# Mutating a minibinder against a Pseudonocardia ASCH domain

A tryptophan on a β-strand was the most distinctive residue of this site on the target, an ASCH domain-containing protein from Pseudonocardia. The binder was a helical miniprotein of 83 residues. All structures and effects came from computation, and none was confirmed by experiment.

Target sequence: MSLDWASVLDRYRGGRTVRPLVGSSTLRVEVDGDALVVTQRLWRAEVTRSELQVALDLLGDRGAQVGAVGFSEELRRHYSGGPQVQPTCSRTPNLSAVVLVDLGHLRV

Starting binder: DEARVFDRLLNLMARADDFEAFVRMVEREFPGRPGIAEVVDALRSLYLALLTNPGARPTPEAREILRRDPGFRAFFRRRGFLN

Predicted structure:
Amino acid sequence: MSLDWASVLDRYRGGRTVRPLVGSSTLRVEVDGDALVVTQRLWRAEVTRSELQVALDLLGDRGAQVGAVGFSEELRRHYSGGPQVQPTCSRTPNLSAVVLVDLGHLRV
Amino acid sequence: DEARVFDRLLNLMARADDFEAFVRMVEREFPGRPGIAEVVDALRSLYLALLTNPGARPTPEAREILRRDPGFRAFFRRRGFLN
Repeated sequence: MSLDWASVLDRYRGGRTVRPLVGSSTLRVEVDGDALVVTQRLWRAEVTRSELQVALDLLGDRGAQVGAVGFSEELRRHYSGGPQVQPTCSRTPNLSAVVLVDLGHLRV
Repeated sequence: DEARVFDRLLNLMARADDFEAFVRMVEREFPGRPGIAEVVDALRSLYLALLTNPGARPTPEAREILRRDPGFRAFFRRRGFLN
């Protein structure tokens, strides 16, 4: 299943506050070019279209059956289990799950 | 004063076994003190983000906090989030 990227960009174009999977502080999601930027007071991360597509492909149609925290851990293991070029490569398994919940593909 | 509070936070962070222990120590030491809860919540968010998203990066404010505070820097470094 391919992401409807135009809809994703439309949803976040003006910025949107979303809930984290872990912790209590809310997150800000905005569009920056072809990626989403997630920010909090003390940190920021970029969640790319390709990272979200990998997450969506891994999730498949299991969105109603898998918890979001557990899926984020599965996704993190997916990145770690493949050929790993750089240990410091940007990877956002938790935030990918946050976005998929906000898009309605995954339930908390 | 603020300097004394900051020094105590450094001491507690260096002694804590994990972040939950740190939070309990801060709450015991500074019950209801204005501004402390917001800083602890922000540091918790940073910790959780770095733990669960290898691609997350500290903001300039976070870098300044870690620069000024050897205890917070050591805590994050011990857990693999810094060099």

In the starting model, the binder's third helix lay against target Leu42 and Trp43. The following loop touched target Arg91, Thr92, Asn94 and Leu95, then ran along target Arg41 to Arg44 into the fourth helix. Below, residues are the binder's unless assigned to the target. The starting design was the first running best.

## Mutant 1

Adding p.Gly55Gln/p.Thr59Trp was predicted to make binding far weaker. Gly55 had formed a backbone hydrogen bond with target Arg91. Thr59 had hydrogen-bonded to the backbone of target Arg41 and Leu42 and packed against target Leu42 and Trp43. No reliable pose emerged, perhaps because the larger side chains crowded these close approaches.

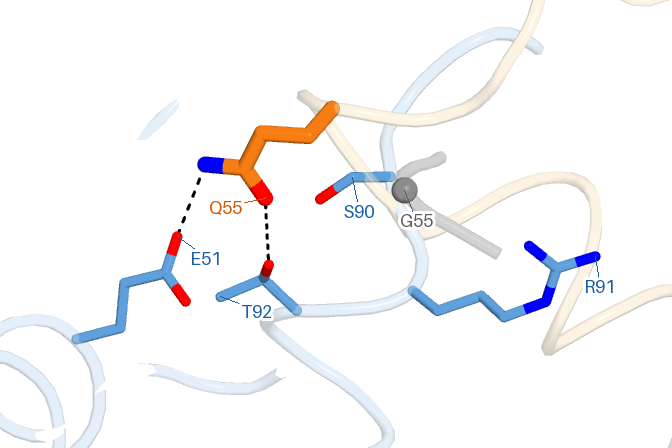
p.Gly55Gln near target Ser90, Arg91 and Thr92, with the old side chain gray, the new one orange and target residues blue. Each close-up shows one of several predicted models, with close polar atoms joined by dashes; some don't hold up in repeat predictions, and the text doesn't count them.

## Mutant 2

With p.Leu48Ile/p.Ala56Ser, predicted binding deteriorated sharply versus the running best. Leu48 had rested on target Val22, a contact that the β-branched isoleucine did not keep. Ser56, like the alanine, only grazed target Trp43 to Ala45. A new hydrogen bond from Ser45 to target Gln40 evidently did not compensate.

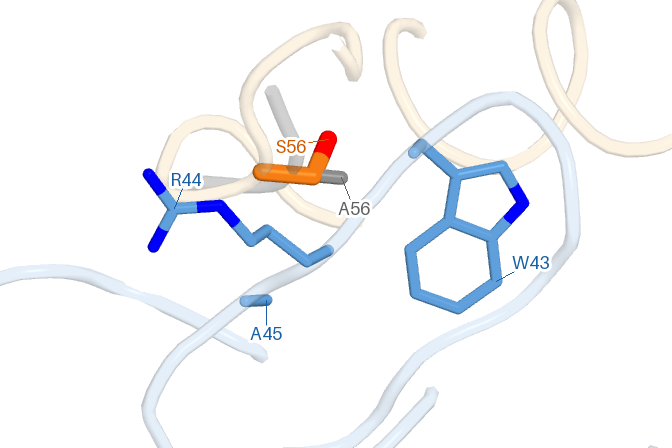
p.Ala56Ser beside target Trp43, Arg44 and Ala45.

## Mutant 3

The expected effect of p.Leu48His/p.Ala56Lys on affinity was strongly detrimental. The model could not place this binder with confidence. Histidine may have been a poor substitute for leucine against target Val22, or lysine may have been too long and too positive near target Arg44.

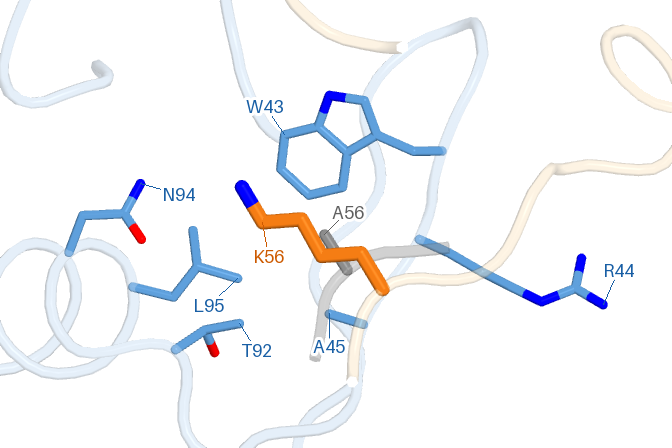
p.Ala56Lys with target Trp43, Arg44, Thr92 and Asn94.

## Mutant 4

The computed verdict on p.Gly55Tyr/p.Glu61Tyr was greatly reduced binding. Glu61 had packed against target Arg41 and Leu42 and formed a salt bridge with that arginine, which neutral tyrosine cannot do. The other ring replaced the glycine bonded to target Arg91. Either change could have explained the uncertain pose.

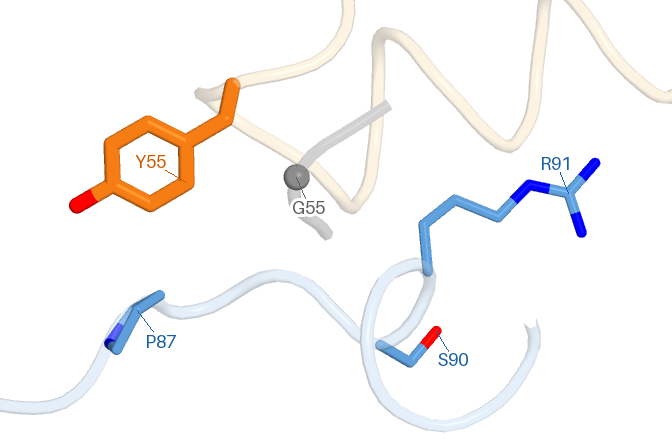
p.Gly55Tyr near target Pro87, Ser90 and Arg91.

## Mutant 5

Adding p.Val39Ala/p.Asn53Asp/p.Pro54Met was expected to weaken binding severely. The binder adopted a different pose. Asn53 had packed on target Thr92, Asn94 and Leu95 and hydrogen-bonded to the backbone of the last two; aspartate, which lacks the amide donor, held no stable contact. Met54 met target Cys89, whereas the proline had met target Arg76 and Arg91. Ala39 lost the valine's faint touch on target Arg41.

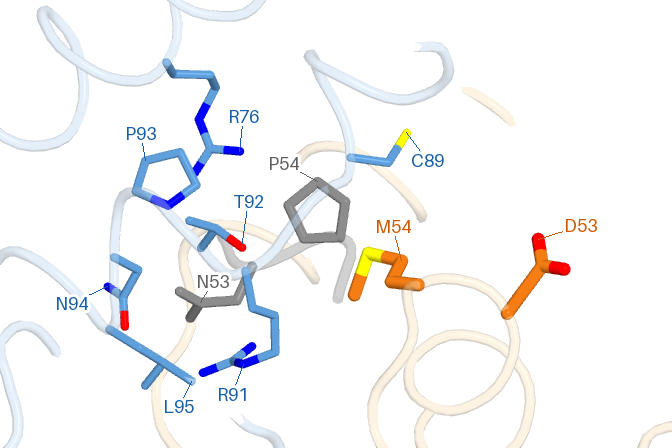
p.Pro54Met/p.Asn53Asp with target Arg76, Cys89, Arg91 and Asn94.

## Mutant 6

For p.Ser45Lys/p.Arg57Ser, modelled binding fell far below the running best. Ser45 had hydrogen-bonded to target Trp43, and Arg57 had paired its backbone with that of target Arg44. No dependable complex was found. Serine could in principle keep a backbone bond, so the bulk of Lys45 was a plausible but untested cause.

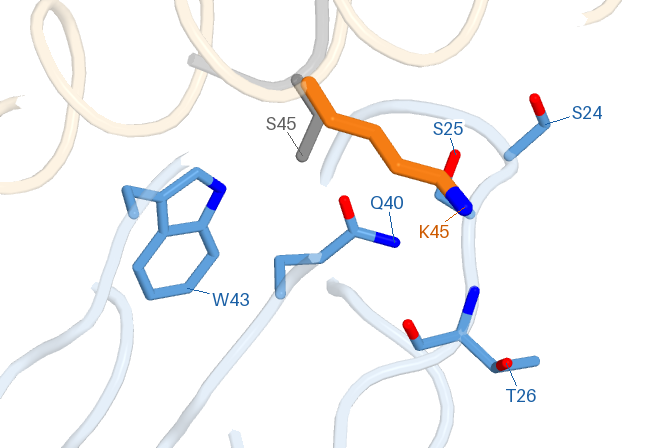
p.Ser45Lys, laid onto the earlier pose, near target Gln40 and Trp43.

## Mutant 7

The predicted effect of p.Leu51Lys/p.Pro54Phe/p.Gly55Ala was a large loss of affinity. Leu51 had made a backbone hydrogen bond to target Arg76, and Pro54 and Gly55 had engaged target Arg91. The pose became uncertain. Replacing both proline and glycine may have reshaped the loop, while lysine added positive charge near an arginine.

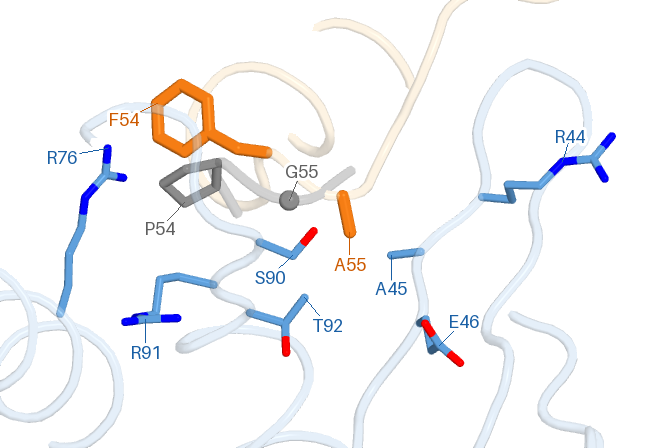
p.Pro54Phe/p.Gly55Ala, laid onto the earlier pose, near target Arg76, Arg91 and Thr92.

## Mutant 8

The modelled verdict on p.Leu50Arg/p.Thr52Glu/p.Arg67Asn was improved binding, and all three mutations entered the running best. Glu52 packed on target Asn94 as threonine had, while positions 50 and 67 had no lasting target contact before or after.

Elsewhere, Ser45 gained packing on target Leu42 and Thr59 on target Arg41, and Arg57 approached the like-charged target Arg91. Ala42 and Leu43 stopped packing on target Leu42, and Ser45 lost its backbone bond to target Trp43. An acid may have suited this arginine-rich site, but no single mutation could be credited.

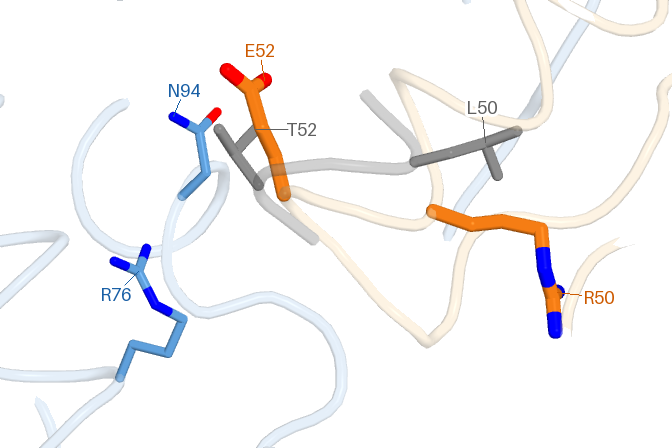
p.Thr52Glu/p.Leu50Arg with target Arg76 and Asn94.

## Mutant 9

Adding p.Pro54Gly/p.Ala62Ser was predicted to loosen binding greatly. Pro54 had leaned on target Arg91 and Ala62 on target Leu42, and the mutant had no convincing pose. Glycine probably made the loop more flexible, and serine put a hydroxyl at a nonpolar contact.

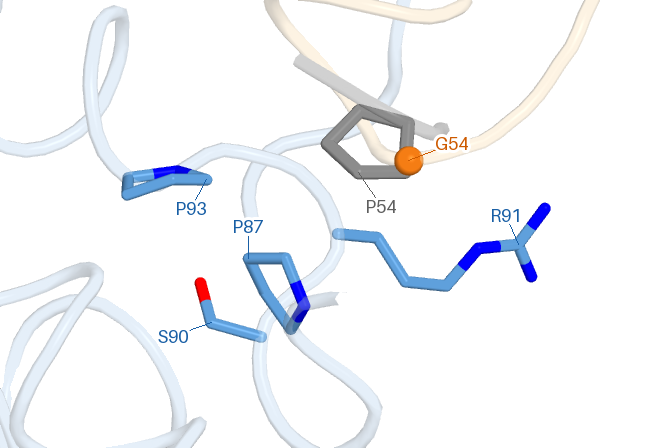
p.Pro54Gly, laid onto the earlier pose, near target Ser90, Arg91 and Pro93.

## Mutant 10

With p.Asn11Ala/p.Pro58Asn, computed binding improved over the running best, and both mutations were carried forward. Position 11, in the first helix, made no steady target contact, and Asn58 only brushed target Leu42 and Trp43, as proline had.

Leu46 and Ile65 gained packing on target Leu42, and Arg57 no longer sat close to target Arg91. Packing by Ser45 on target Leu42 and by Thr59 on target Arg41 was lost. The benefit was probably indirect, perhaps from alanine's preference for helices or a reseated loop.

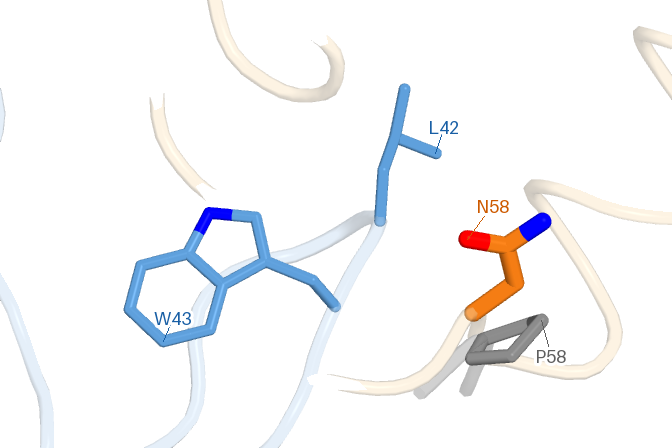
p.Pro58Asn beside target Leu42 and Trp43.

## Mutant 11

The computed effect of p.Ala14Pro/p.Asp41Glu/p.Phe76Leu on affinity was highly detrimental. None of the original residues had held onto the target, yet the complex could no longer be modelled reliably. Proline in the first helix or a smaller side chain in the fifth may have disturbed the fold.

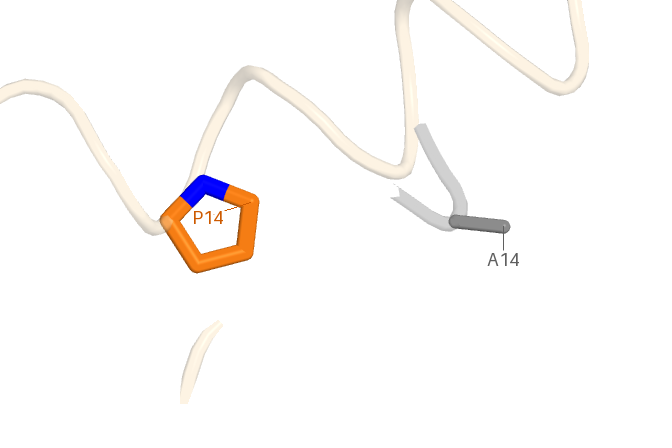
p.Ala14Pro, laid onto the earlier pose, with no target residue close enough to draw.

## Mutant 12

The verdict on p.Asp41Glu/p.Asn58Pro was essentially unchanged predicted binding, so the running best stayed. Glu41 reached further than aspartate, forming a salt bridge with target Arg41 and packing on target Leu42. The restored Pro58 touched the target only lightly.

Ser45 and Thr59 gained packing, but Leu46 stopped packing on target Leu42 and Trp43, and Thr59 lost a hydrogen bond to the backbone of target Leu42. Gains and losses seemed to cancel.

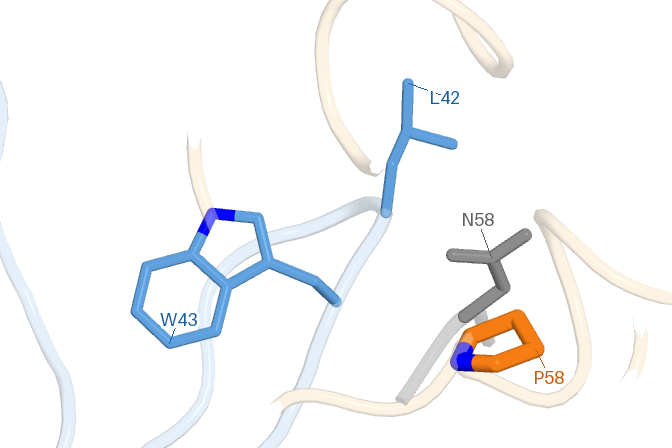
p.Asn58Pro beside target Leu42 and Trp43.

## Mutant 13

Adding p.Ala14Pro/p.Phe72Ile was expected to make binding weaker. Neither position had a persistent target contact in either design. Ala42 and Leu43 regained packing on target Leu42, and Ser45 bonded to target Gln40, so the contacts did not explain the decline. Strain in the first or fifth helix was a possibility.

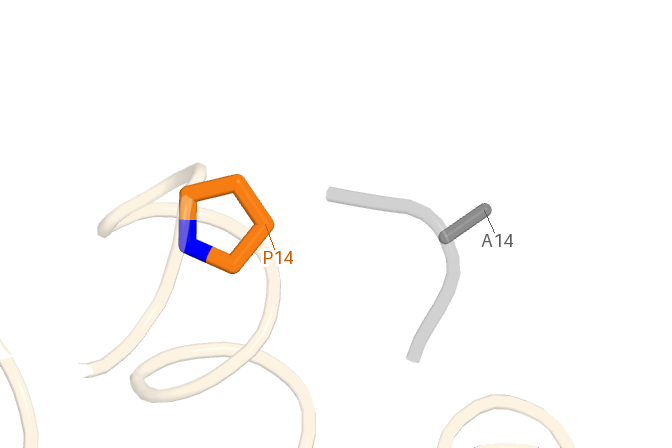
p.Ala14Pro, with the old binder laid onto the new pose and no target residue close enough to draw.

## Mutant 14

For p.Leu43Met/p.Leu51Glu/p.Gly55Pro, predicted binding dropped steeply, with no trustworthy pose. Leu43 had only grazed target Leu42, and Leu51 target Arg76, whereas Gly55 had bonded to the backbone of target Arg91. Like glutamine, tyrosine and alanine before it, proline may not have fitted where glycine did, although none was tested alone.

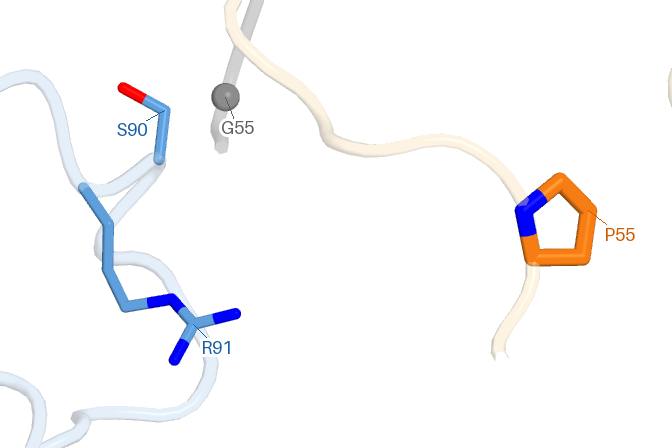
p.Gly55Pro, laid onto the earlier pose, near target Ser90 and Arg91.

## Mutant 15

The expected effect of p.Leu46Ile/p.Ala49Ser on affinity was detrimental. Leu46 had packed on both target Leu42 and Trp43, but isoleucine made only glancing contact with the former. Ser49 still lay against target Trp43, though with a more polar side chain. Poorer hydrophobic packing was the likely cost.

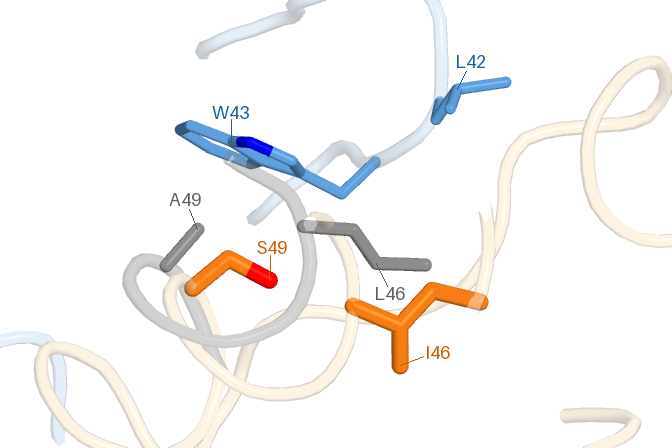
p.Leu46Ile/p.Ala49Ser beside target Leu42 and Trp43.

## Mutant 16

The computed verdict on p.Leu12Arg/p.Met25Leu was reduced binding. These positions, in the first and second helices, made no regular target contact before or after. Nevertheless, Glu61 and Ile65 stopped packing on target Leu42, suggesting that changes within the fold had shifted the fourth helix.

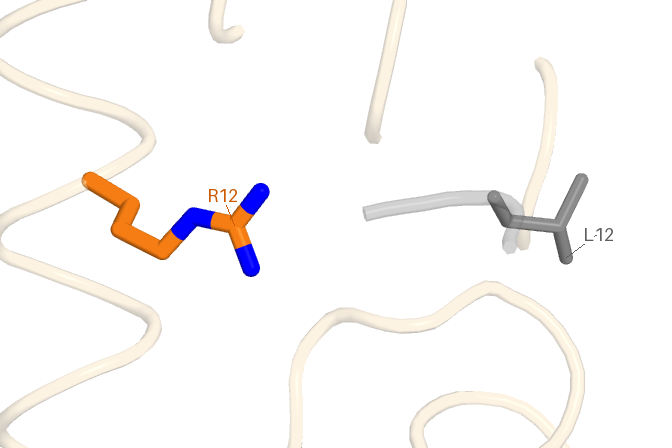
p.Leu12Arg, with the old binder laid onto the new pose and no target residue close enough to draw.

## Mutant 17

Adding p.Ala42Asp/p.Thr59Leu/p.Glu61Tyr was predicted to make binding much weaker. The binder found no secure placement. Leucine lacked the hydroxyl with which Thr59 could bond to the target backbone, and tyrosine lacked the charge that had paired Glu61 with target Arg41. Aspartate also put a charge where Ala42 had skimmed target Arg41 and Leu42.

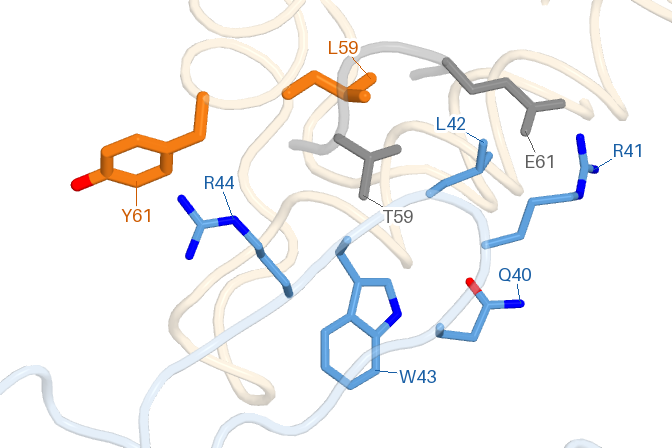
p.Thr59Leu/p.Glu61Tyr, laid onto the earlier pose, near target Arg41, Leu42 and Trp43.

## Mutant 18

With p.Asp41Glu/p.Arg63Val, modelled binding deteriorated heavily and the pose was unresolved. Neither original residue had a steady target contact to lose. Since Glu41 had been tolerated alongside Pro58 in mutant 12, suspicion fell tentatively on valine, a poor helix former, in the fourth helix.

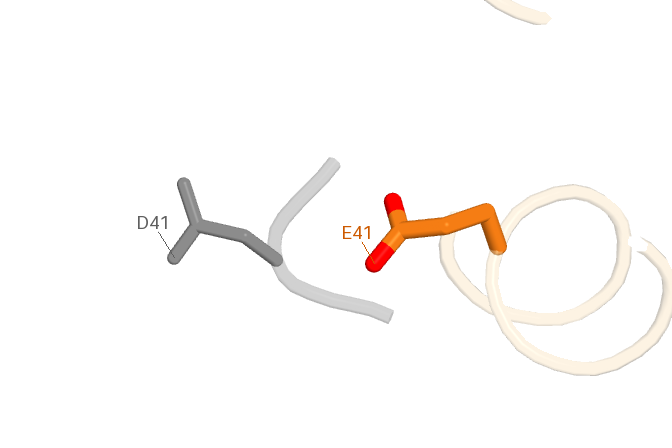
p.Asp41Glu, laid onto the earlier pose, with no target residue close enough to draw.

## Mutant 19

The predicted effect of p.Leu46Phe/p.Glu52Ala on affinity was severely detrimental. Phe46 still packed on target Leu42 and Trp43, and Ala52 on target Asn94, but Ile65 lost its packing on target Leu42. The ring may have displaced its neighbors, or the acid may have mattered; the modest contact change did not account for so large a fall.

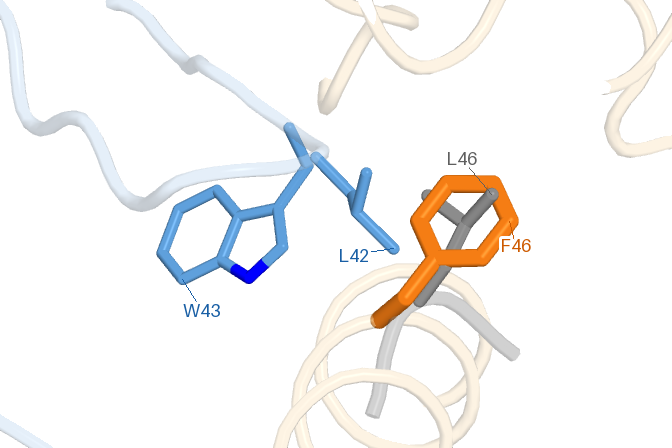
p.Leu46Phe beside target Leu42 and Trp43.

## The best design

Mutant 10 was the best overall, carrying p.Asn11Ala/p.Leu50Arg/p.Thr52Glu/p.Pro58Asn/p.Arg67Asn. Its predicted binding was far better than that of the start, and its interface was modelled with confidence.

Final binder: DEARVFDRLLALMARADDFEAFVRMVEREFPGRPGIAEVVDALRSLYLARLENPGARNTPEAREILNRDPGFRAFFRRRGFLN

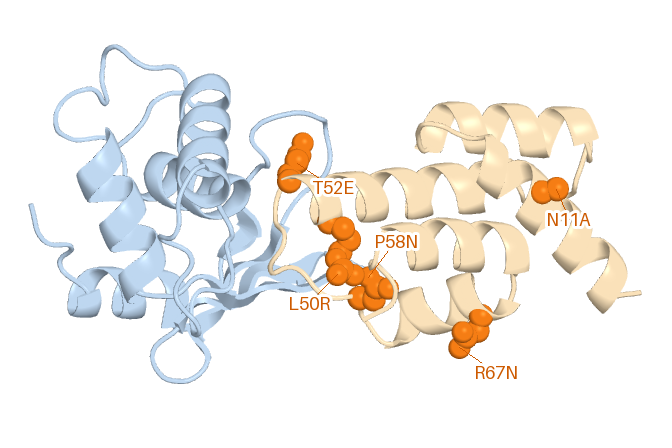
The final complex, with the target pale blue, the binder pale orange and the side chains that differ from the start as orange spheres.

## What this target wants

The predictions favored nonpolar cover for target Leu42 and Trp43: leucine at binder position 46, small alanines at 49 and 62, and isoleucine at 65. They also favored a loop that hydrogen-bonded to the target's backbone, with Asn53 meeting target Asn94 and Leu95, Gly55 meeting target Arg91, Arg57 meeting target Arg44, and Thr59 meeting target Arg41 and Leu42. Pro54 packed on target Arg91, Glu52 lay against target Asn94, and Glu61 supplied the acid for target Arg41.

The predictions argued against replacing Pro54 or Gly55, putting large hydrophobic residues at 59, removing the charge at 61, or changing the shape of Leu46. They also disfavored proline at 14 and changes to hydrophobic residues in the supporting helices. Because every mutant combined mutations, these preferences for individual positions remained inferences.